Side-chain changes in a minibinder against a thioesterase superfamily protein

An arginine in a loop, flanked closely in sequence by two more on the adjoining strands, gives this site a positively charged edge. The rest of the site includes small and hydrophobic strand residues and an acidic N-terminal segment bearing a phenylalanine. The target is a thioesterase superfamily protein, possibly a single domain of it, from candidate division Hyd24-12 bacterium ADurb.Bin004, and the binder is a 94-residue helical minibinder. All structures and binding effects here are predictions, and none has been measured.

Target sequence: MDFDRSDDYCFVCGMSNPSGLRLRPEASDGSCSFEWIPTRELQGWPGITHGGVVTALLDEAMAYASMSIGGRYATAQIAVSFHRPVRTGVPALVRAKVEESRGRRVKTSGEILQGGEVLASGSAVFIRTGG

Starting binder sequence: GKEEVLRELRRLSKPSPSMTPAQLIATAEKVIELSHKLAELDPKSEDVDDSYDAAFNIAEAAAKKAAKDGNLAGLKAQADRLKMELLAIMFRRQ

Co-folded model of the target and the binder:
């Protein structure tokens, strides 16, 4: 297993993945944010973005925040709280930040918002694997 | 006891720049052994996580030095195996 390079096939940000979301998170100085409109193809219950997709977007934003302080990372733990449904067809703001860095371990937090309301929040632990 | 293990970990966790890949691998293996002892004595201590991280850094230094010499491919592979073992430990501890 090679943690040191990407093949551009990440289902969230991989531009080479024909089935991927092809999103371009923007990150610097331990923070990440971007907008995305969940499509019907990503729903769980009608009109509601699948909880697993919400989790993947939080994971991606938190990973990008981690990478912005240097290195490449893999998720060791993620926790997500689902406060209200993330609606399909409505712009969502996804953002994340590094809370703490110690050795190879980075702790992060993230949120997904629609209309200014936090609909889901998460935390994660990443381990630096390269870079 | 715990203090003796921590003292030895502090001594070993800062290897000399002049150490060879083989010496760095041996040092990483000793740090791993001591990290296991510390984990038995104080399983949830962040010192345990710090010590496994130190072993990873030493193994990584060994791999980088070995990579500069094609005759040391075996030592590079050995160092890379230690790095993978250590990552697995760190993931499991989360």
């Amino acid at each position: 297993m090679d943690f040191d390079r990407s093949d551009d096939y990440c289902f969230v940000c991989g531009m080479s993945n024909p089935s991927g979301l092809r999103l371009r998170p923007e990150a610097s100085d331990g923070s990440c944010s971007f907008e995305w409109i969940p499509t019907r193809e990503l729903q769980g219950w009608p009109g509601i973005t699948h909880g697993g997709v919400v989790t993947a977007l939080l994971d991606e934003a938190m990973a990008y925040a981690s990478m912005s302080i240097g290195g490449r990372y893999a998720t060791a733990q993620i926790a997500v709280s689902f406060h209200r449904p993330v609606r399909t067809g409505v712009p969502a703001l996804v953002r994340a930040k590094v809370e703490e860095s110690r050795g190879r371990r980075v702790k992060t937090s993230g949120e997904i918002l629609q209309g200014g309301e936090v609909l889901a929040s998460g935390s994660a632990v990443f381990i630096r694997t390269g870079g | 006891g715990k203090e003796e293990v921590l003292r030895e970990l502090r001594r070993l966790s800062k290897p000399s720049p002049s150490m060879t890949p083989a010496q760095l691998i041996a040092t990483a293996e000793k740090v791993i052994e001591l990290s296991h002892k510390l984990a038995e004595l104080d399983p949830k201590s962040e010192d345990v996580d710090d010590s496994y991280d130190a072993a990873f850094n030493i193994a990584e230094a060994a791999a980088k030095k070995a990579a500069k010499d094609g005759n040391l491919a075996g030592l590079k592979a050995q160092a890379d195996r230690l790095k993978m073992e250590l990552l697995a430990i760190m993931f499991r501890r989360q």

In the starting design, the binder's helix 3 faces the target's R102, R104 and R105. Helix 4 and the binder's final residue reach the target's F3 and the strand surface around A74, A76 and I127. Each mutant is made from and compared with the current lead, initially the starting design.

When D53Q is modeled, the complex with the target is destabilized. The binder's D53, in helix 3, lies against the target's G103 and R104 and hydrogen bonds to the R104 backbone. With glutamine, no reliable binding arrangement emerges. A short, charged side chain probably suits this close approach better than a longer, neutral one.

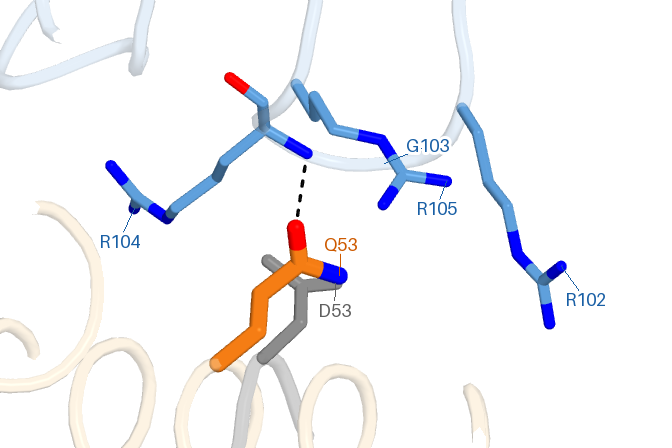
D53Q near the target's R102, G103, R104 and R105, with the old side chain in gray, the new one in orange and target residues in blue. In every panel, a dashed line is a polar contact in that particular model; the text follows the consensus of the predictions, so the two can differ.

Here M84F keeps predicted binding about steady. The methionine in helix 4 rests against the target's F3, whereas the phenylalanine only grazes the target's M1. The aromatic ring finds no close packing of its own, and the change is not kept.

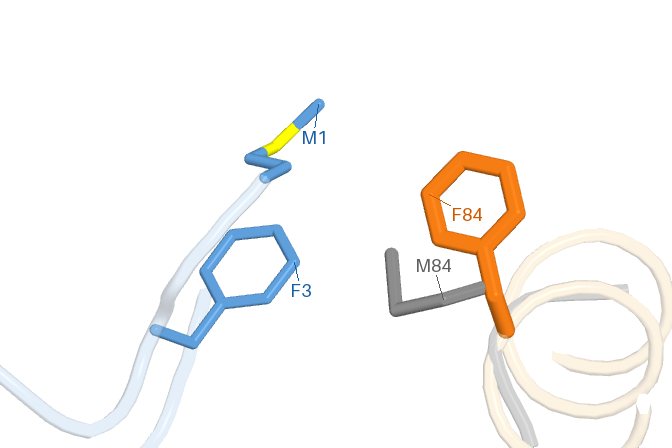
M84F beside the target's M1 and F3.

Taken alone, the D49N mutant is predicted to bind about as tightly as the current lead. In helix 3, a salt bridge to the target's R105 gives way to simple packing against that arginine. The binder's E46 also ceases to sit near the like charge of the target's E100, which may offset the loss. D49 stays.

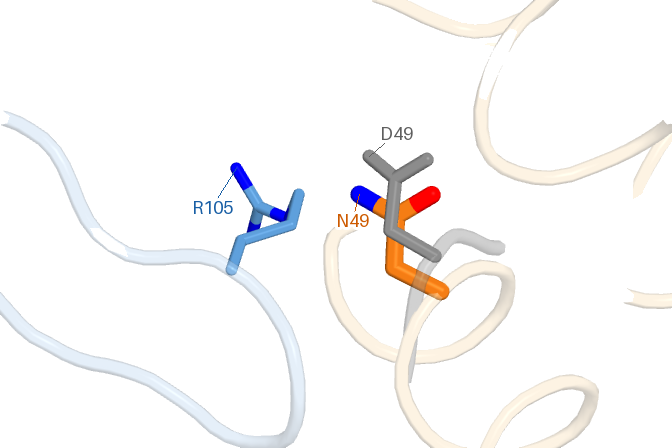
D49N with the target's R105.

Modeling E46K leaves the complex essentially unaffected. The glutamate in helix 3 forms salt bridges with the target's R102 and R105 but also lies near its E100. Lysine still packs against R102, now with positive charge beside positive charge. The contacts do not explain why this reversal costs so little, and it is not adopted.

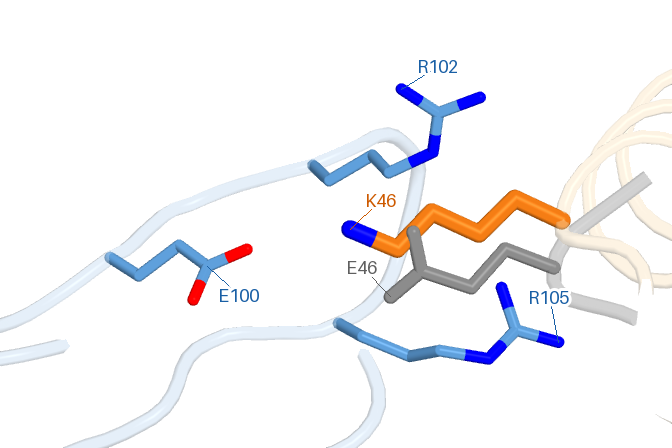
E46K among the target's E100, R102 and R105.

Q94W lowers predicted binding. The binder's terminal glutamine lies across the target's A76, V125 and I127, with a backbone hydrogen bond to Q77. The tryptophan mutant cannot be placed on the target with confidence. Although the surface is largely hydrophobic, the rigid indole may be too bulky for it.

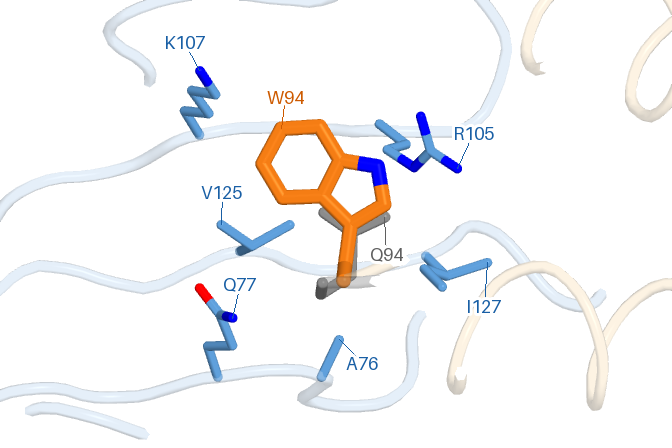
Q94W with the target's A76, Q77, V125, I127 and nearby residues.

On its own, D49Q is expected to bind about as well as the current lead and is set aside. Glutamine gives up the salt bridge and merely brushes the target's R105 and I127. Since both neutral amides are tolerated, the charge at binder position 49 appears dispensable.

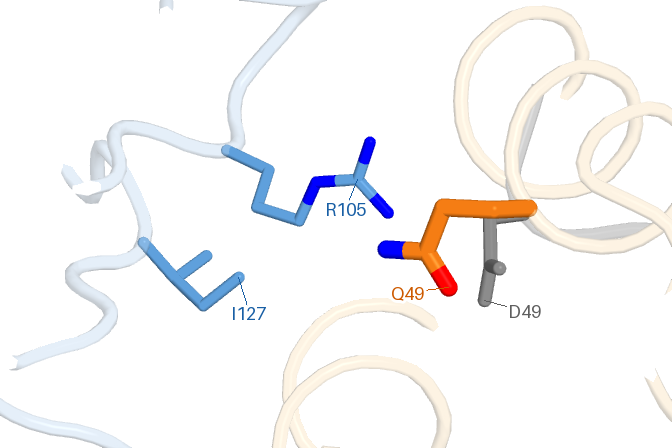
D49Q near the target's R105 and I127.

When E46I is modeled, the stability of the complex is little changed. Isoleucine preserves packing against the target's R102 while losing both the salt bridges and the unfavorable approach to E100. Acidic, basic and hydrophobic side chains all pack on R102 and fare alike, suggesting that charge matters little here. E46 is retained.

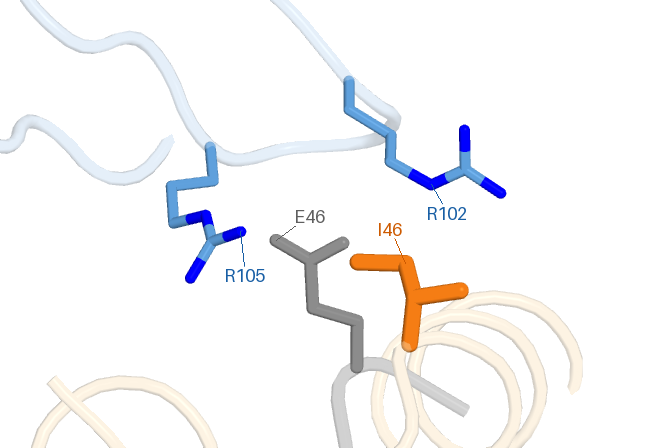
E46I beside the target's R102 and R105.

With M84E, predicted binding holds roughly level. The glutamate loses methionine's contact with the target's F3 and finds no lasting partner. Elsewhere, the binder's D49 gains packing on the target's R105, and the binder's Q94 loses its backbone hydrogen bond to Q77. Position 84 seems to contribute little, and the starting design remains the current lead.

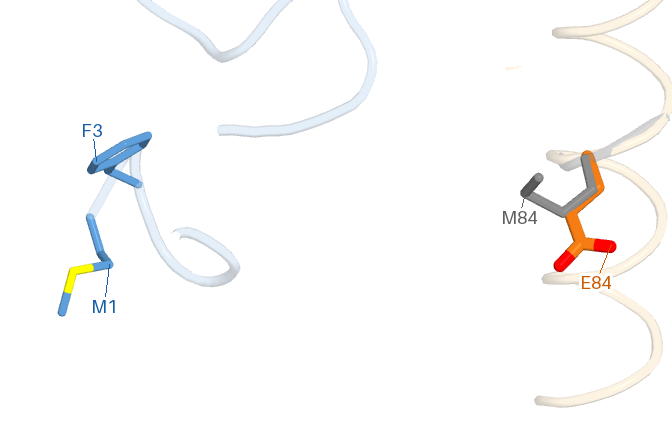
M84E near the target's M1 and F3.

By itself, D53G is predicted to bind less tightly than the current lead, and no dependable placement on the target is found. Glycine removes the side chain that meets the target's G103 and R104, and it also tends to loosen helices. Its result suggests that extra length alone is not the problem at this position, and that the aspartate makes a contribution of its own.

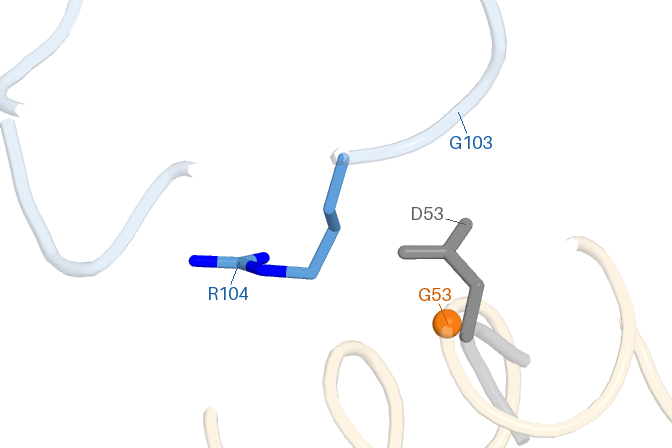
D53G against the target's G103 and R104.

When F91M is modeled, the complex is stabilized. The phenylalanine in helix 4 covers the target's A74, A76 and I127, while methionine contacts only A76, and the binder's L87 now packs on I127. The target's R105 trades its salt bridges with the binder's E46 and D49 for one with D53, though D49 packs against it, and E46 no longer sits near the target's E100. The slimmer, flexible side chain may let both helices settle more favorably. F91M is carried forward.

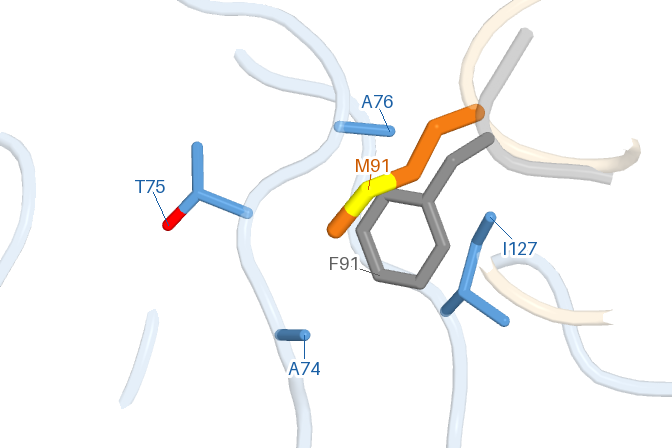
F91M over the target's A74, T75, A76 and I127.

Here K83R raises predicted binding. The lysine in helix 4 has no persistent contact with the target. Arginine packs against the target's F3, forms a salt bridge with D4 and hydrogen bonds to the T129 backbone. Its longer reach and broad guanidinium group plausibly let it engage the N-terminal segment and the strand together. The current lead becomes F91M/K83R.

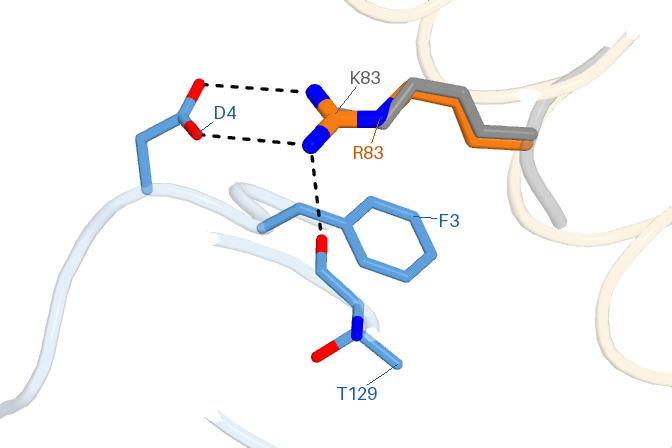
K83R with the target's F3, D4 and T129.

Added alone, N57D gives a mutant predicted to bind more tightly than the current lead. The asparagine in helix 3 hydrogen bonds to the target's R104, and aspartate turns that contact into a salt bridge. The two side chains are nearly the same shape, so the added charge is the likely source of the gain. The current lead is now F91M/K83R/N57D.

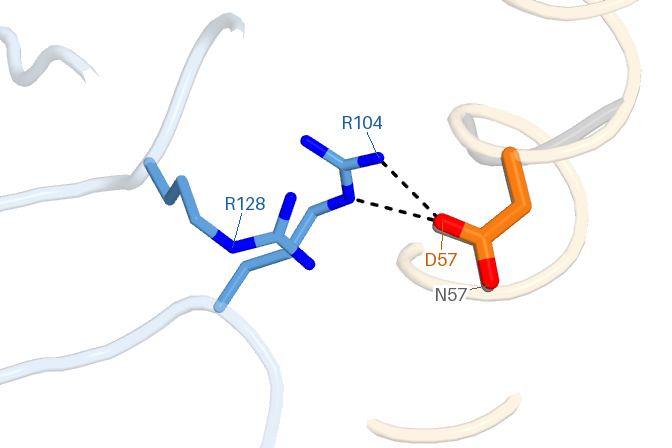
N57D near the target's R104 and R128.

Modeling D57M strongly destabilizes the complex. Methionine makes only glancing contact with the target's R104, and new packing between the binder's F56 and the target's F3 does not compensate. The order of aspartate, then asparagine, then methionine suggests that R104 favors a polar partner here, ideally an acidic one.

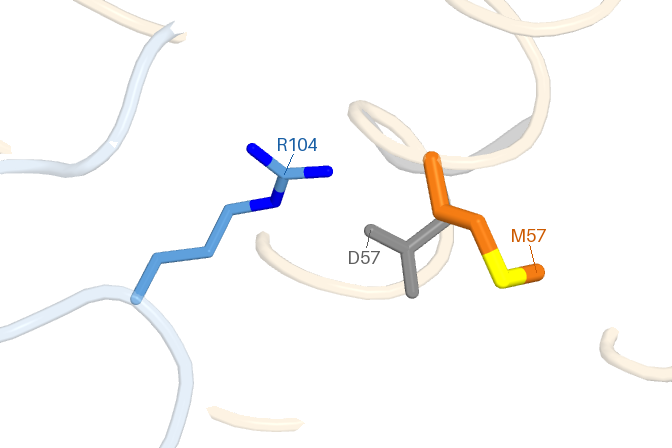
D57M beside the target's R104.

The reversion R83K lowers predicted binding. Lysine still lies against the target's F3 but loses the salt bridge to D4 and the hydrogen bond to the T129 backbone. The binder's K76 also loses its salt bridges to the target's D2 and D4, although the binder's D80 is relieved of its proximity to D2. Positive charge alone appears insufficient at position 83, and arginine stays.

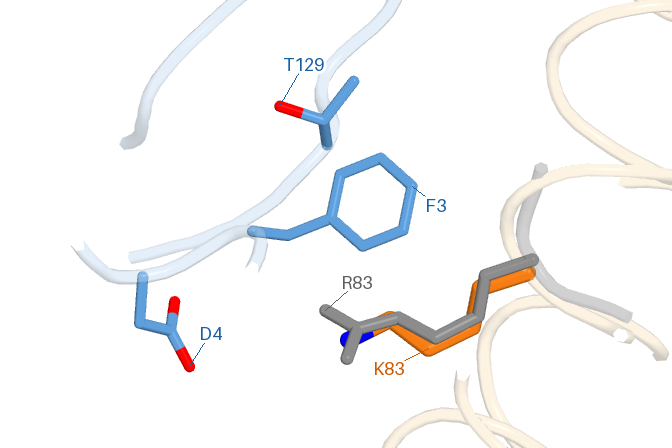
R83K among the target's F3, D4 and T129.

Taken alone, the D53L mutant is expected to bind far less tightly than the current lead, and its position on the target is left uncertain. The aspartate by now both hydrogen bonds to the target's R104 backbone and forms a salt bridge with R105. Leucine has similar branching, but its nonpolar side chain can do neither, which probably accounts for the loss.

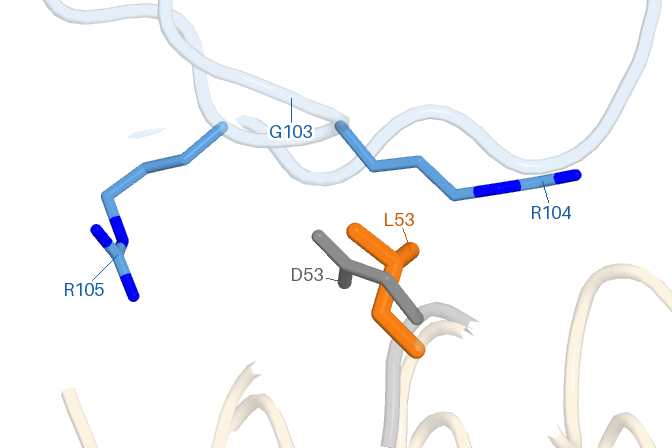
D53L near the target's G103, R104 and R105.

When the reversion M91F is modeled, the complex is destabilized. Methionine in the current lead touches the target's A74 and A76, and phenylalanine extends this to T75 and I127. The binder's F56 gains packing on the target's F3, and the binder's D80 no longer lies near the like charges of D2 and D4, but R83 loses its hydrogen bond to the target's T129. The ring may shift helix 4 unfavorably, so broader contact need not mean a better fit. M91 stays.

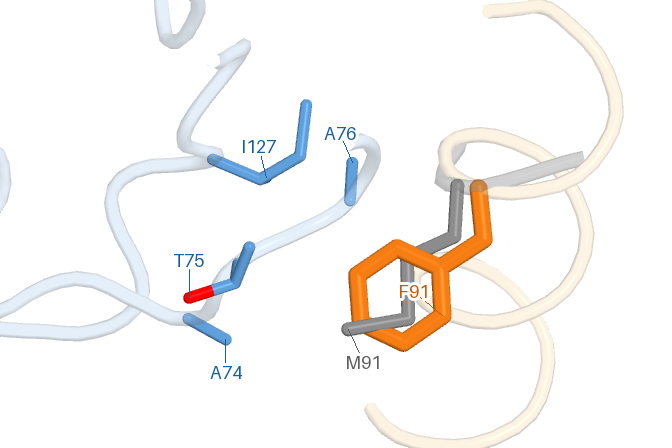
M91F over the target's A74, T75, A76 and I127.

Here L87R sharply lowers predicted binding. The leucine in helix 4 nestles among the target's F3, A74, I127 and T129, and with arginine no credible complex is obtained. Forcing a long, charged side chain into this mostly nonpolar patch probably disrupts its packing.

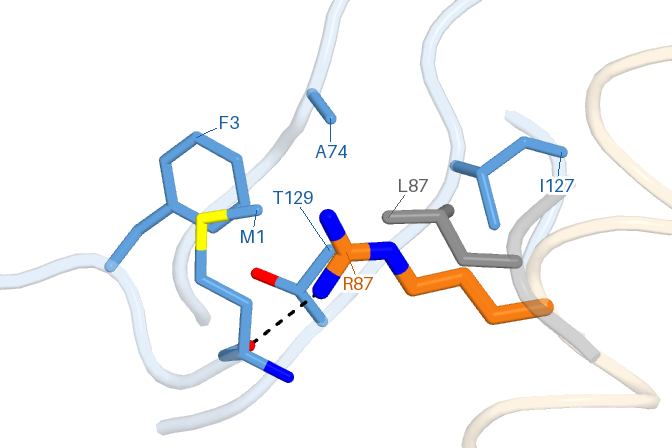
L87R among the target's M1, F3, A74, I127 and T129.

On its own, D53N is predicted to bind much more weakly than the current lead. Asparagine still packs on the target's R104 but loses both the backbone hydrogen bond and the salt bridge to R105. The binder's D49 and M90 lose their packing on R105 and R104, respectively, while its Q94 gains packing and a backbone hydrogen bond with the target's Q77. Because asparagine nearly matches aspartate in shape, the carboxylate itself appears to be what this position needs.

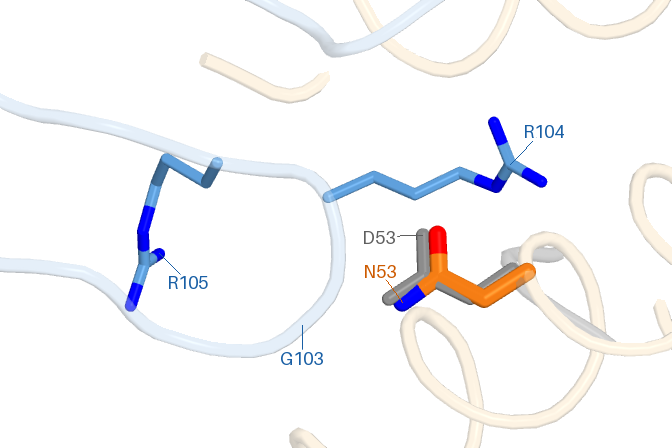
D53N with the target's G103, R104 and R105.

The best design overall is F91M/K83R/N57D, which is predicted to bind far better than the starting design and has a confidently modeled interface.

Final binder sequence: GKEEVLRELRRLSKPSPSMTPAQLIATAEKVIELSHKLAELDPKSEDVDDSYDAAFDIAEAAAKKAAKDGNLAGLKAQADRLRMELLAIMMRRQ

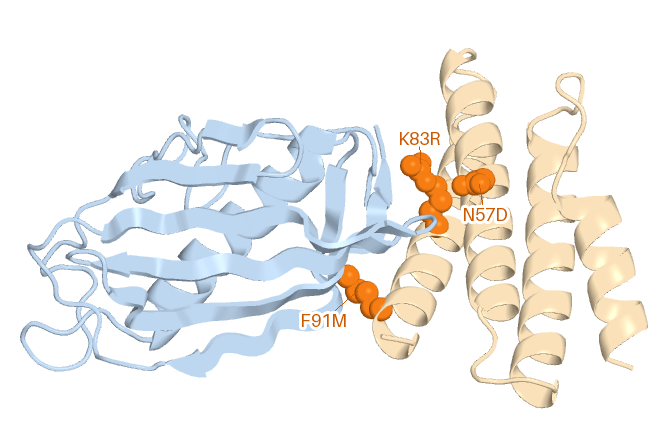
The final complex, with the target in pale blue, the binder in pale orange and the side chains that differ from the start as orange spheres.

The predictions favor a binder that meets the target's arginine loop with short acidic side chains. D53 engages the target's R104 backbone and R105, and every replacement tried there fares worse. D57 pairs with R104 and is preferred to a neutral amide and especially to methionine. The binder's D50 and E60 add salt bridges to R102 and R104, respectively, but their importance is untested.

Along helix 4, the predictions favor arginine over lysine at 83 to reach the target's D4 and T129, leucine at 87 for the patch around F3 and I127, and flexible methionine at 91 over A74 and A76. Binder positions 46, 49 and 84 tolerate the changes tried in the starting design without gaining from them. The changes to avoid are loss of the carboxylate at 53 or 57, arginine at 87, and bulky aromatic rings such as phenylalanine at 91 or tryptophan at 94.